Mutating an antibody Fv against a DUF6318 protein

The target was a DUF6318 domain-containing protein from Micrococcaceae: MPEAAKEKSIEGLKAFVPYYYELLAYTLNTDDSKPVRKVTHADCDVCFEEFINTADGNKVAGSWITGADFETSITRAIVDGKSGVVLFTLMQGQMLVYSSTGTQYASFEASSKPLPGSMLLLYDNGWKVQSIETEEES

The starting Fv, with its heavy chain (HC) and light chain (LC) each numbered sequentially: VH: EVQLVQSGAEVKKPGSSVKVSCKASGYTTTSTITHWVRQAPGQGLEWIGEIGRFMGFTKYNQKFKDRATLTVDKSTSTAYMELSSLRSEDTAVYYCARRAVKSGTIGFDVWGQGTLVTVSS VL: DIQMTQSPSSVSASVGDRVTITCKASQSIKDYLAWYQQKPGKSPKLLIYKASTLQSGVPSRFSDSGSGTDFTLTISSLQPEDFATYFCQQSLAFPYTFGGGTKVEIK

Computed backbone of the complex, before any changes:
């Protein structure tokens, strides 16, 4: 974790959000959810269902994902007491999904344009992600 | 308390397509992932695939990957399953299902009421 | 694909009987097994997940034993509402697969 990301400040949020997306990519690419769990609030349904539980299931089944890569650009960060709100845009790289026997059974195309997103965070001995949302491509 | 409400029964000709909807309602936490399962008359259950609401990430049973399309509409909390090139053996009740997010539950604890699709030859 | 084989395909039983249903996976599924109950015209209802955990609201007369490849659902004292078809399901590997079902009928 970058030293700046540890601060309860706007600059801390701006450093933490890209770091969190690096942890999400690491989680999907390696099936190791332990690092991202440490900075994920229990209320983040998206974080658990689409990232953490996916990686944990892949680890158990012997399946895997390659190419998970997320790029964020922060548009606004706000700190209010223990709470953080960050607005950003997200670009997602192509991902390929493999079965335990090496058969490719899914692919996910790279983003064609940046998608607006938001993240809610709580500061509790460091930043923890409480929710993530993105807008739909129209 | 959580309900998944599916679209009504359909009768289709061979070679056509069907699109079944599944809308979430109620005041409880639901999974962001919707699963689709079918059951032919007098037969067991067959998993078609799943779709995540956030990334739109889909996984298909390879048996269906060339004919099934799963989509979601976030604004209406509605998932869709479209099956193309219908054959008589596609006659089945089609279910949507979800898992509880926080329990680590690996079973489907919420099911739609089912949609009968009949493909008449 | 992991094949799930249930036996018997049907059983005739009386209220109060002990009923056992077996489910065998073609390869280890560890404890990634669920059991469902389905009544005619109704959606499946989750009874047991993670091989041994009862779903909330499910009576304690339902239990599972086993792990790996061999699992057994037991109904310790059959009740009138238990006449139904039962399915096992593995959730270790895609595609998720179900057993062929066991119909529990009135003797």
């Amino acid at each position: 974790m970058p030293e700046a990301a540890k601060e309860k400040s706007i600059e801390g949020l701006k450093a933490f959000v890209p770091y969190y997306y690096e942890l999400l990519a690491y989680t999907l690419n390696t099936d190791d959810s332990k690092p991202v769990r440490k900075v994920t609030h229990a209320d983040c349904d998206v974080c658990f269902e689409e990232f953490i539980n996916t990686a944990d299931g892949n680890k158990v089944a012997g399946s895997w994902i390659t190419g998970a890569d997320f790029e964020t650009s922060i548009t606004r960060a706000i700190v209010d007491g223990k709470s953080g709100v960050v607005l950003f845009t997200l670009m997602q790289g192509q991902m390929l999904v493999y079965s335990s026997t090496g058969t490719q059974y899914a692919s996910f195309e790279a983003s064609s344009k940046p998608l607006p997103g938001s993240m809610l965070l709580l500061y509790d001995n460091g930043w923890k992600v409480q929710s993530i949302e993105t807008e739909e491509e129209s | 308390e959580v309900q998944l409400v599916q679209s009504g029964a359909e009768v289709k000709k061979p070679g056509s397509s069907v699109k079944v909807s599944c809308k979430a309602s109620g005041y409880t936490t639901t999974s962001t992932i919707t699963h689709w399962v079918r059951q032919a008359p007098g037969q067991g259950l067959e998993w078609i695939g799943e779709i995540g609401r956030f990334m739109g990430f889909t996984k298909y049973n390879q048996k269906f990957k060339d004919r099934a399309t799963l989509t979601v509409d976030k604004s209406t909390s509605t998932a869709y399953m479209e099956l193309s090139s219908l054959r008589s053996e596609d006659t089945a009740v089609y279910y949507c299902a979800r898992r509880a997010v926080k329990s680590g539950t690996i079973g489907f604890d919420v099911w739609g009421q089912g949609t009968l699709v009949t493909v008449s030859s | 694909d992991i094949q799930m084989t249930q036996s018997p395909s049907s059983v005739s039983a009386s209220v109060g009987d002990r009923v056992t249903i077996t489910c065998k996976a073609s390869q280890s599924i560890k404890d990634y097994l669920a059991w469902y109950q389905q009544k005619p015209g109704k959606s499946p209802k989750l009874l047991i997940y993670k091989a041994s955990t009862l779903q909330s609201g499910v009576p304690s007369r339902f239990s599972d034993s086993g792990s790996g490849t061999d699992f057994t659902l037991t109904i310790s004292s059959l009740q009138p509402e238990d006449f139904a078809t039962y399915f096992c399901q593995q959730s270790l590997a895609f595609p998720y697969t179900f057993g062929g079902g066991t119909k529990v009928e009135i003797k």

Every structure and outcome described here was predicted by computer, and none was measured.

The first mutant, LC L92M in CDR-L3, scored below the starting design. The leucine had rested against target V60 and A61, a small hydrophobic patch on a helix. Flexible methionine may have fitted it less neatly, but the mutant could not be placed reliably on the target.

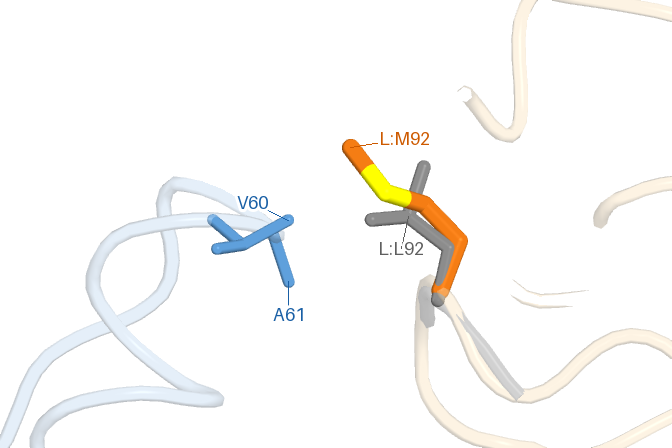
LC L92M overlaid on the earlier pose beside target V60 and A61, with the old side chain gray, the new one orange and target residues blue. Each close-up shows one of several predicted models, with close polar atoms joined by dashes; the text goes by what most predictions agree on, which may be fewer bonds.

Combining HC S31A with LC F94Y was expected to reduce affinity. The CDR-H1 serine had only grazed target E49, while the CDR-L3 phenylalanine lay against target Y105. One mutation removed a hydroxyl and the other added one, but without a dependable pose neither could be singled out.

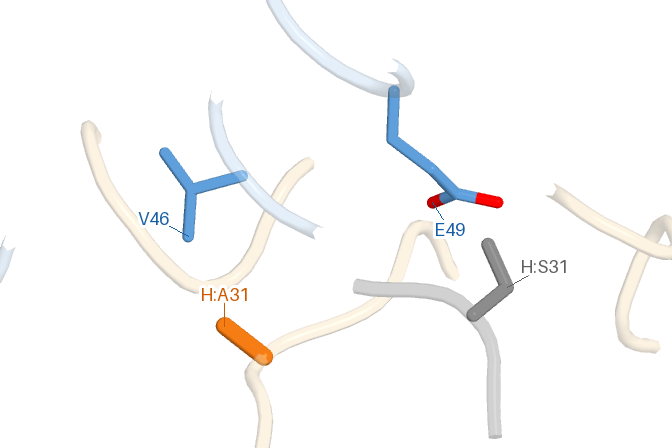
HC S31A overlaid on the earlier pose, near target V46 and E49.

With HC F54W, the modelled interaction became much weaker. This CDR-H2 phenylalanine had nestled among target V46, E50, F51, I132, E133 and T134, between a helix and a strand, and made a backbone hydrogen bond to E50. The larger indole was perhaps too bulky for that space, although its position remained uncertain.

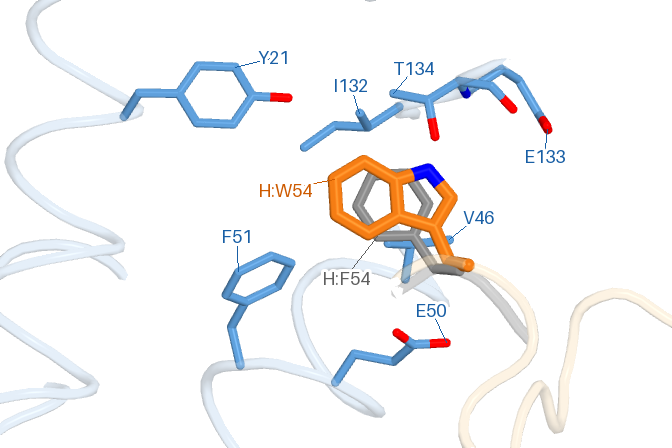
HC F54W among target V46, E50, F51 and I132 to T134.

The calculation disfavored HC K59R together with LC Y32F. The CDR-H2 lysine had lightly touched target T54 and Y105, and the CDR-L1 tyrosine had leaned on target V60. Charge and aromatic character were preserved, and no trustworthy pose emerged to explain the decline.

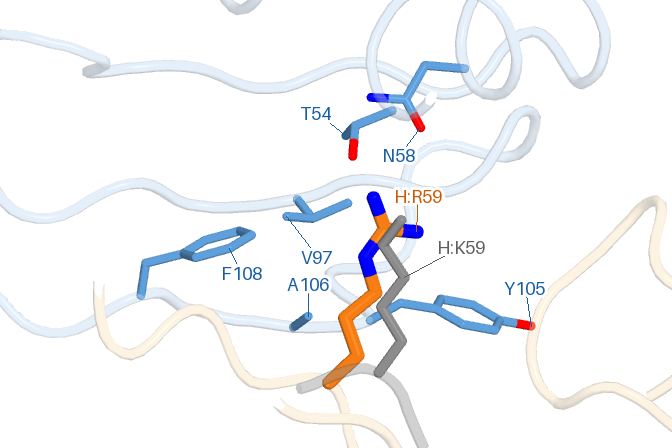
HC K59R near target T54, Y105 and A106.

HC G52A, in CDR-H2, was expected to enhance affinity. Glycine had scarcely reached target E50, whereas alanine packed against it. The added methyl probably filled a small gap and may also have steadied the loop. This mutant became the best design so far.

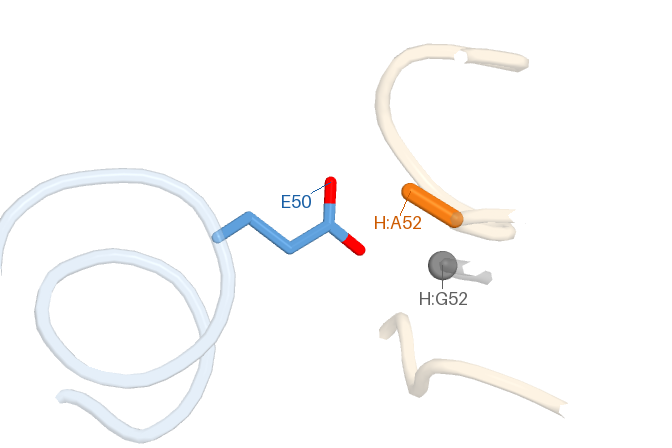
HC G52A beside target E50.

On that background, HC S31D with LC L92F scored far below the best design so far. The serine had brushed target E49 and the leucine had contacted target V60, but the new residues could not be located with confidence. Repulsion between aspartate and E49, or crowding by the phenyl ring, could each have contributed.

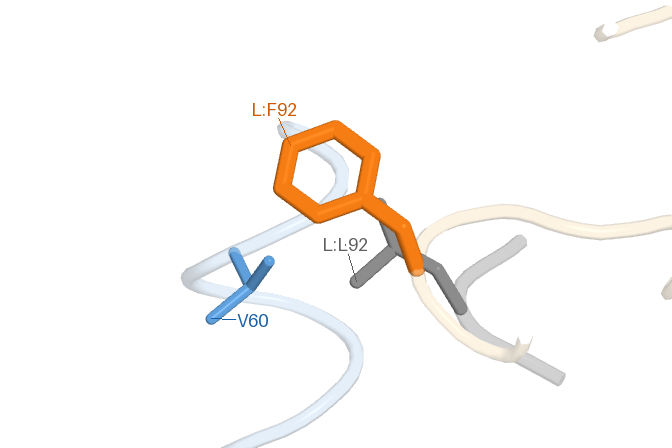
LC L92F beside target V60.

HC F57M and HC G104P together strengthened the modelled interaction. In CDR-H2, methionine retained the phenylalanine's hydrophobic contacts with target M95 and V97 while giving up F108. In CDR-H3, proline settled against target N53, which glycine had hardly touched, and may have stiffened the loop. Their contributions were not separated, and both were carried forward.

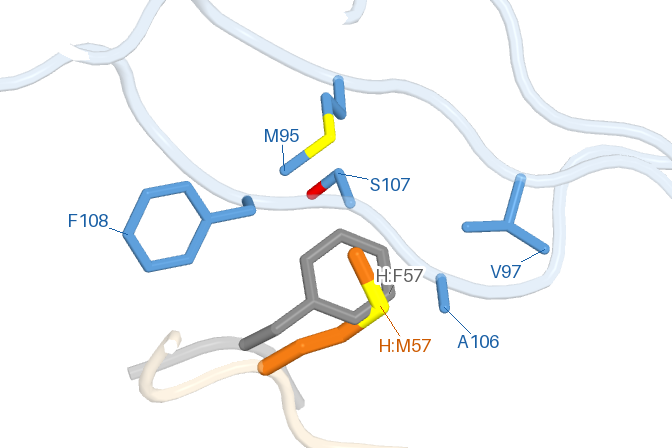
HC F57M near target M95, V97 and F108.

The pairing of HC F54R and LC K30I was strongly disfavored by the calculation. Arginine kept the contacts with target V46 and E50 and formed a salt bridge to E133, but lost the packing against F51, I132 and T134. The CDR-L1 isoleucine only skimmed target V60, where lysine had packed, and HC T32 lost a hydrogen bond to target E50. The salt bridge and some added packing by HC I33 and HC V101 apparently could not compensate.

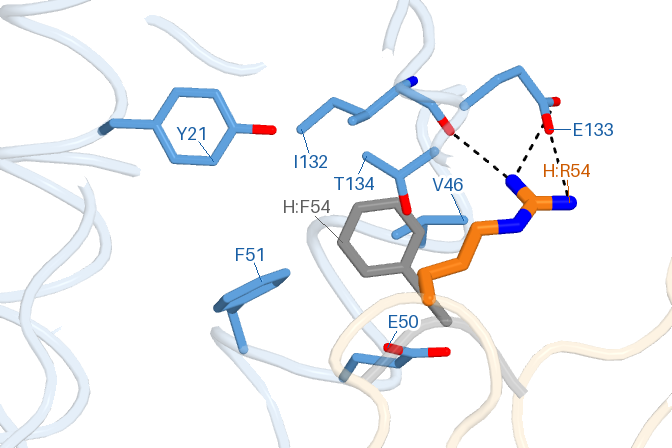
HC F54R among target V46, E50, F51 and E133.

HC F54V with LC Y32W scored above the best design so far. Valine packed only against target V46 and T134, but kept the backbone hydrogen bond to E50 and added one to T134. Tryptophan extended the tyrosine's contact with target V60 to G57, whose lack of a side chain can leave room for a broad ring. HC I33, K74 and V101 also gained packing. A closer backbone approach, wider coverage of the helix, or both might explain the gain, and both mutations were retained.

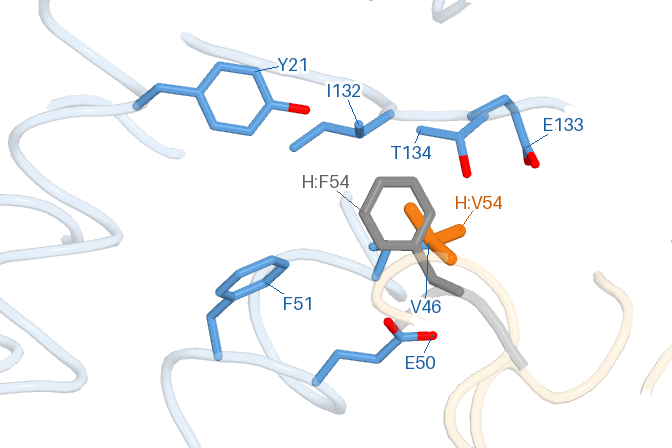
HC F54V near target V46, E50 and T134.

A large reduction in affinity was expected from HC V54A plus HC S103G. Alanine preserved both backbone hydrogen bonds and the contact with target V46, but no longer packed against T134. The CDR-H3 glycine made a backbone hydrogen bond to target N53, which serine had merely brushed, yet HC V101 lost its own bond to that residue. HC T32 and HC P104 also lost packing on target D45 and G57, respectively. Alanine may have been too small, or glycine may have loosened the loop.

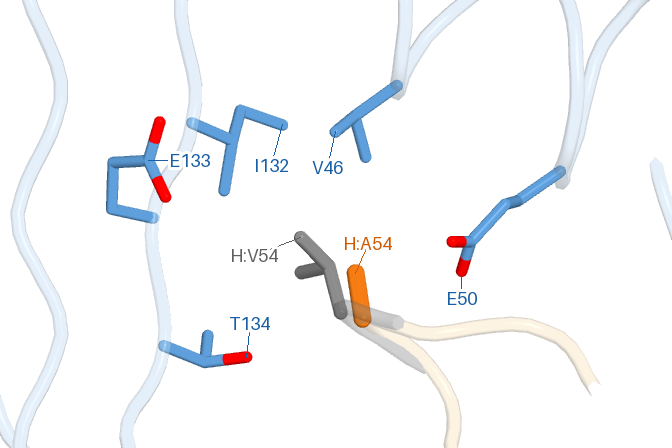
HC V54A near target V46, E50 and T134.

HC T29F with LC F94H left the modelled interaction about as strong as before. In CDR-H1, phenylalanine replaced the threonine's hydrogen bond to target D45 with a glancing contact. Histidine maintained the packing against target Y105 and added a hydrogen bond to it. The loss and gain may have cancelled, and neither mutation was kept.

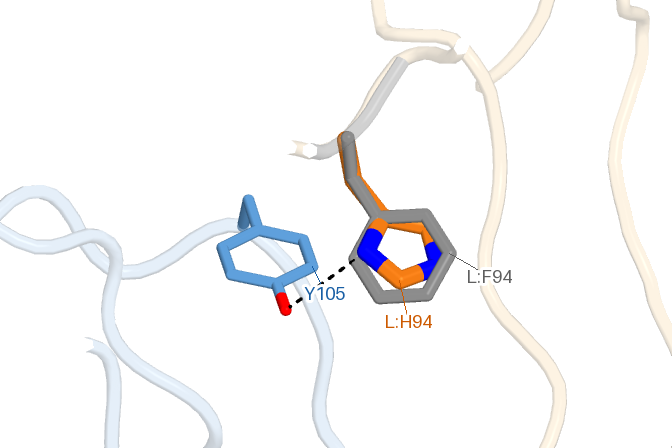
LC F94H beside target Y105.

The calculation showed no clear preference for or against HC R99K with HC T105S, both in CDR-H3. Lysine, like arginine, only just reached target E49, and neither threonine nor serine held a lasting target contact. Packing elsewhere was gained in some places and lost in others, and the best design so far stayed unchanged.

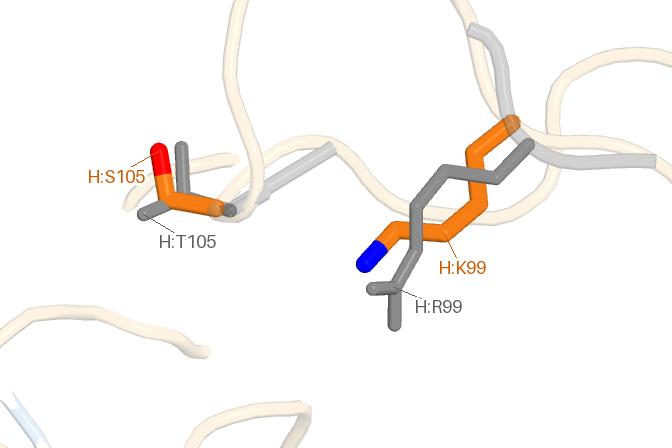
HC R99K and HC T105S, with no target residue close enough to be drawn.

LC A93S scored about level with the best design so far and was not adopted. Neither side chain at this CDR-L3 position engaged the target consistently, which probably explains why the hydroxyl mattered little, even though HC M55 lost contact with target L28.

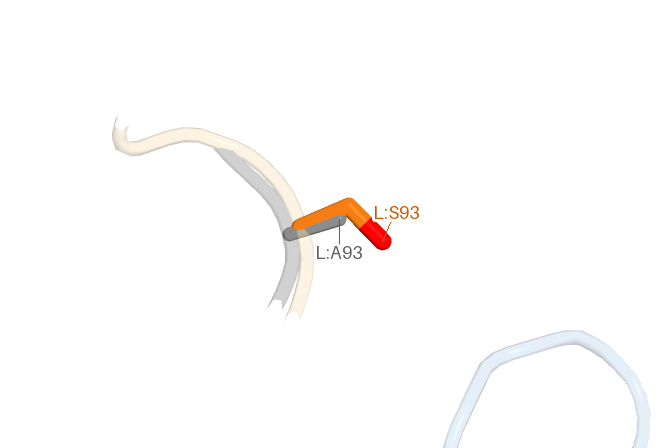
LC A93S, with no target residue close enough to be drawn.

Little change in affinity was expected from LC K30Y. Tyrosine preserved the lysine's packing against target V60 but not its hydrogen bond to that residue's backbone. Meanwhile, HC M57 picked up target F108 and HC P104 let go of target G57. The hydrogen bond appeared dispensable here, though lysine remained in the design.

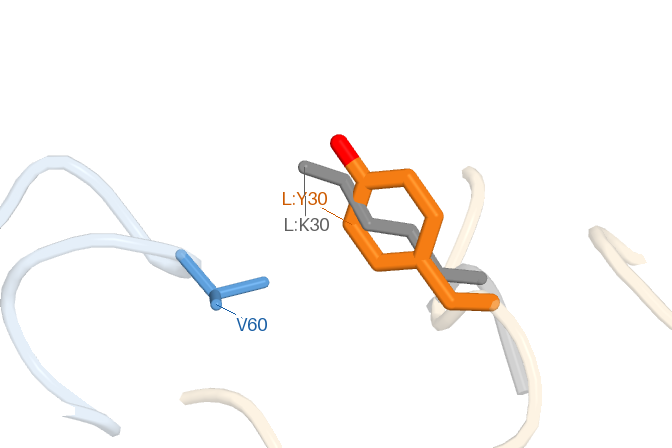
LC K30Y beside target V60.

HC V101D was neither favored nor disfavored by the calculation. The CDR-H3 valine had packed against target D45 and E49 and made a backbone hydrogen bond to N53, while aspartate kept only a faint contact with E49. Among other shifts, neighboring HC K102 gained a salt bridge to target D45, possibly offsetting those losses. The mutation was set aside.

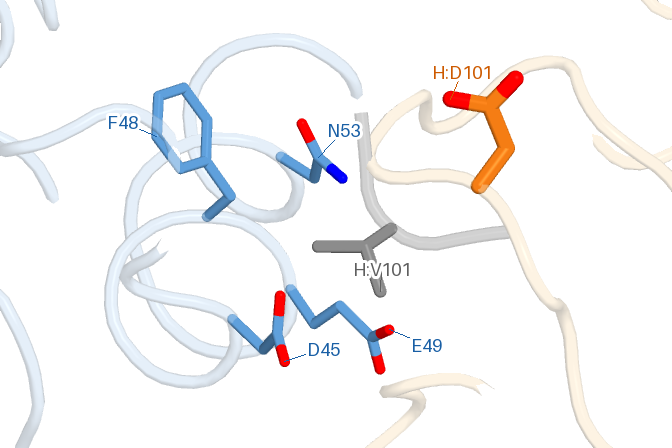
HC V101D near target D45, F48, E49 and N53.

Bringing HC T105S and LC K30Y together left predicted affinity essentially unchanged. Serine, like threonine, made no stable target contact, and tyrosine again lay against target V60 without the lysine's hydrogen bond. LC F94 gained a backbone hydrogen bond to target Y105 with no evident net benefit, and the pair was not retained.

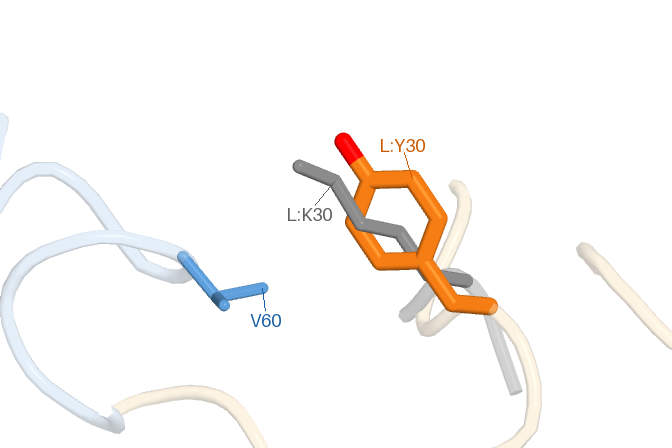
LC K30Y, from the double mutant, beside target V60.

The best design overall carried HC G52A, F54V, F57M and G104P, together with LC Y32W. It scored far above the starting design, and its interface was predicted with moderate confidence. Its sequence was: VH: EVQLVQSGAEVKKPGSSVKVSCKASGYTTTSTITHWVRQAPGQGLEWIGEIARVMGMTKYNQKFKDRATLTVDKSTSTAYMELSSLRSEDTAVYYCARRAVKSPTIGFDVWGQGTLVTVSS VL: DIQMTQSPSSVSASVGDRVTITCKASQSIKDWLAWYQQKPGKSPKLLIYKASTLQSGVPSRFSDSGSGTDFTLTISSLQPEDFATYFCQQSLAFPYTFGGGTKVEIK

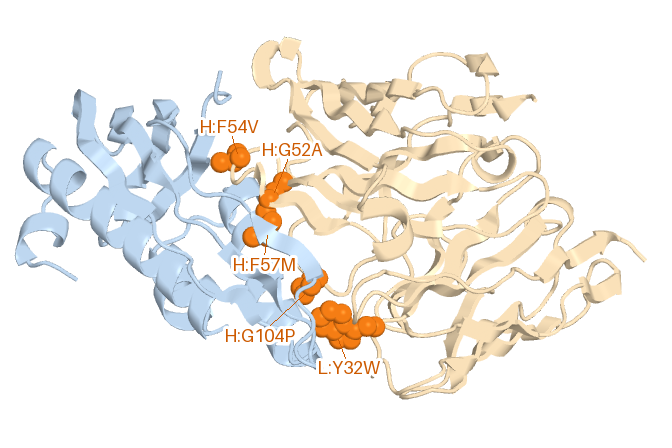
The final complex, with the target pale blue, the binder pale orange and side chains that differ from the start shown as orange spheres.

Taken together, the predictions favored a binder that gripped the helical surface around target E49 and E50 with CDR-H1 and CDR-H2, through backbone hydrogen bonds and compact nonpolar side chains. Alanine at HC position 52 was the only gain isolated by a single mutation. The others came in pairs: valine at HC 54 against target V46 and T134 with tryptophan at LC 32 over target G57 and V60, and methionine at HC 57 on target M95 and V97 with proline at HC 104 on target N53. Around these, HC M55 and LC L92 supplied hydrophobic packing, LC F94 set a ring against target Y105, and framework HC K74 reached target T134 to E136.

The calculations disfavored tryptophan at HC 54 and methionine at LC 92. Arginine or alanine at HC 54, phenylalanine at LC 92 and replacements of HC S31 or HC S103 also appeared only in lower-scoring mutants, although always alongside a second mutation, and even the conservative pair of HC K59R and LC Y32F fell short. New salt bridges did not ensure a predicted gain on this acidic surface, and conservative changes at positions without steady target contact made little difference.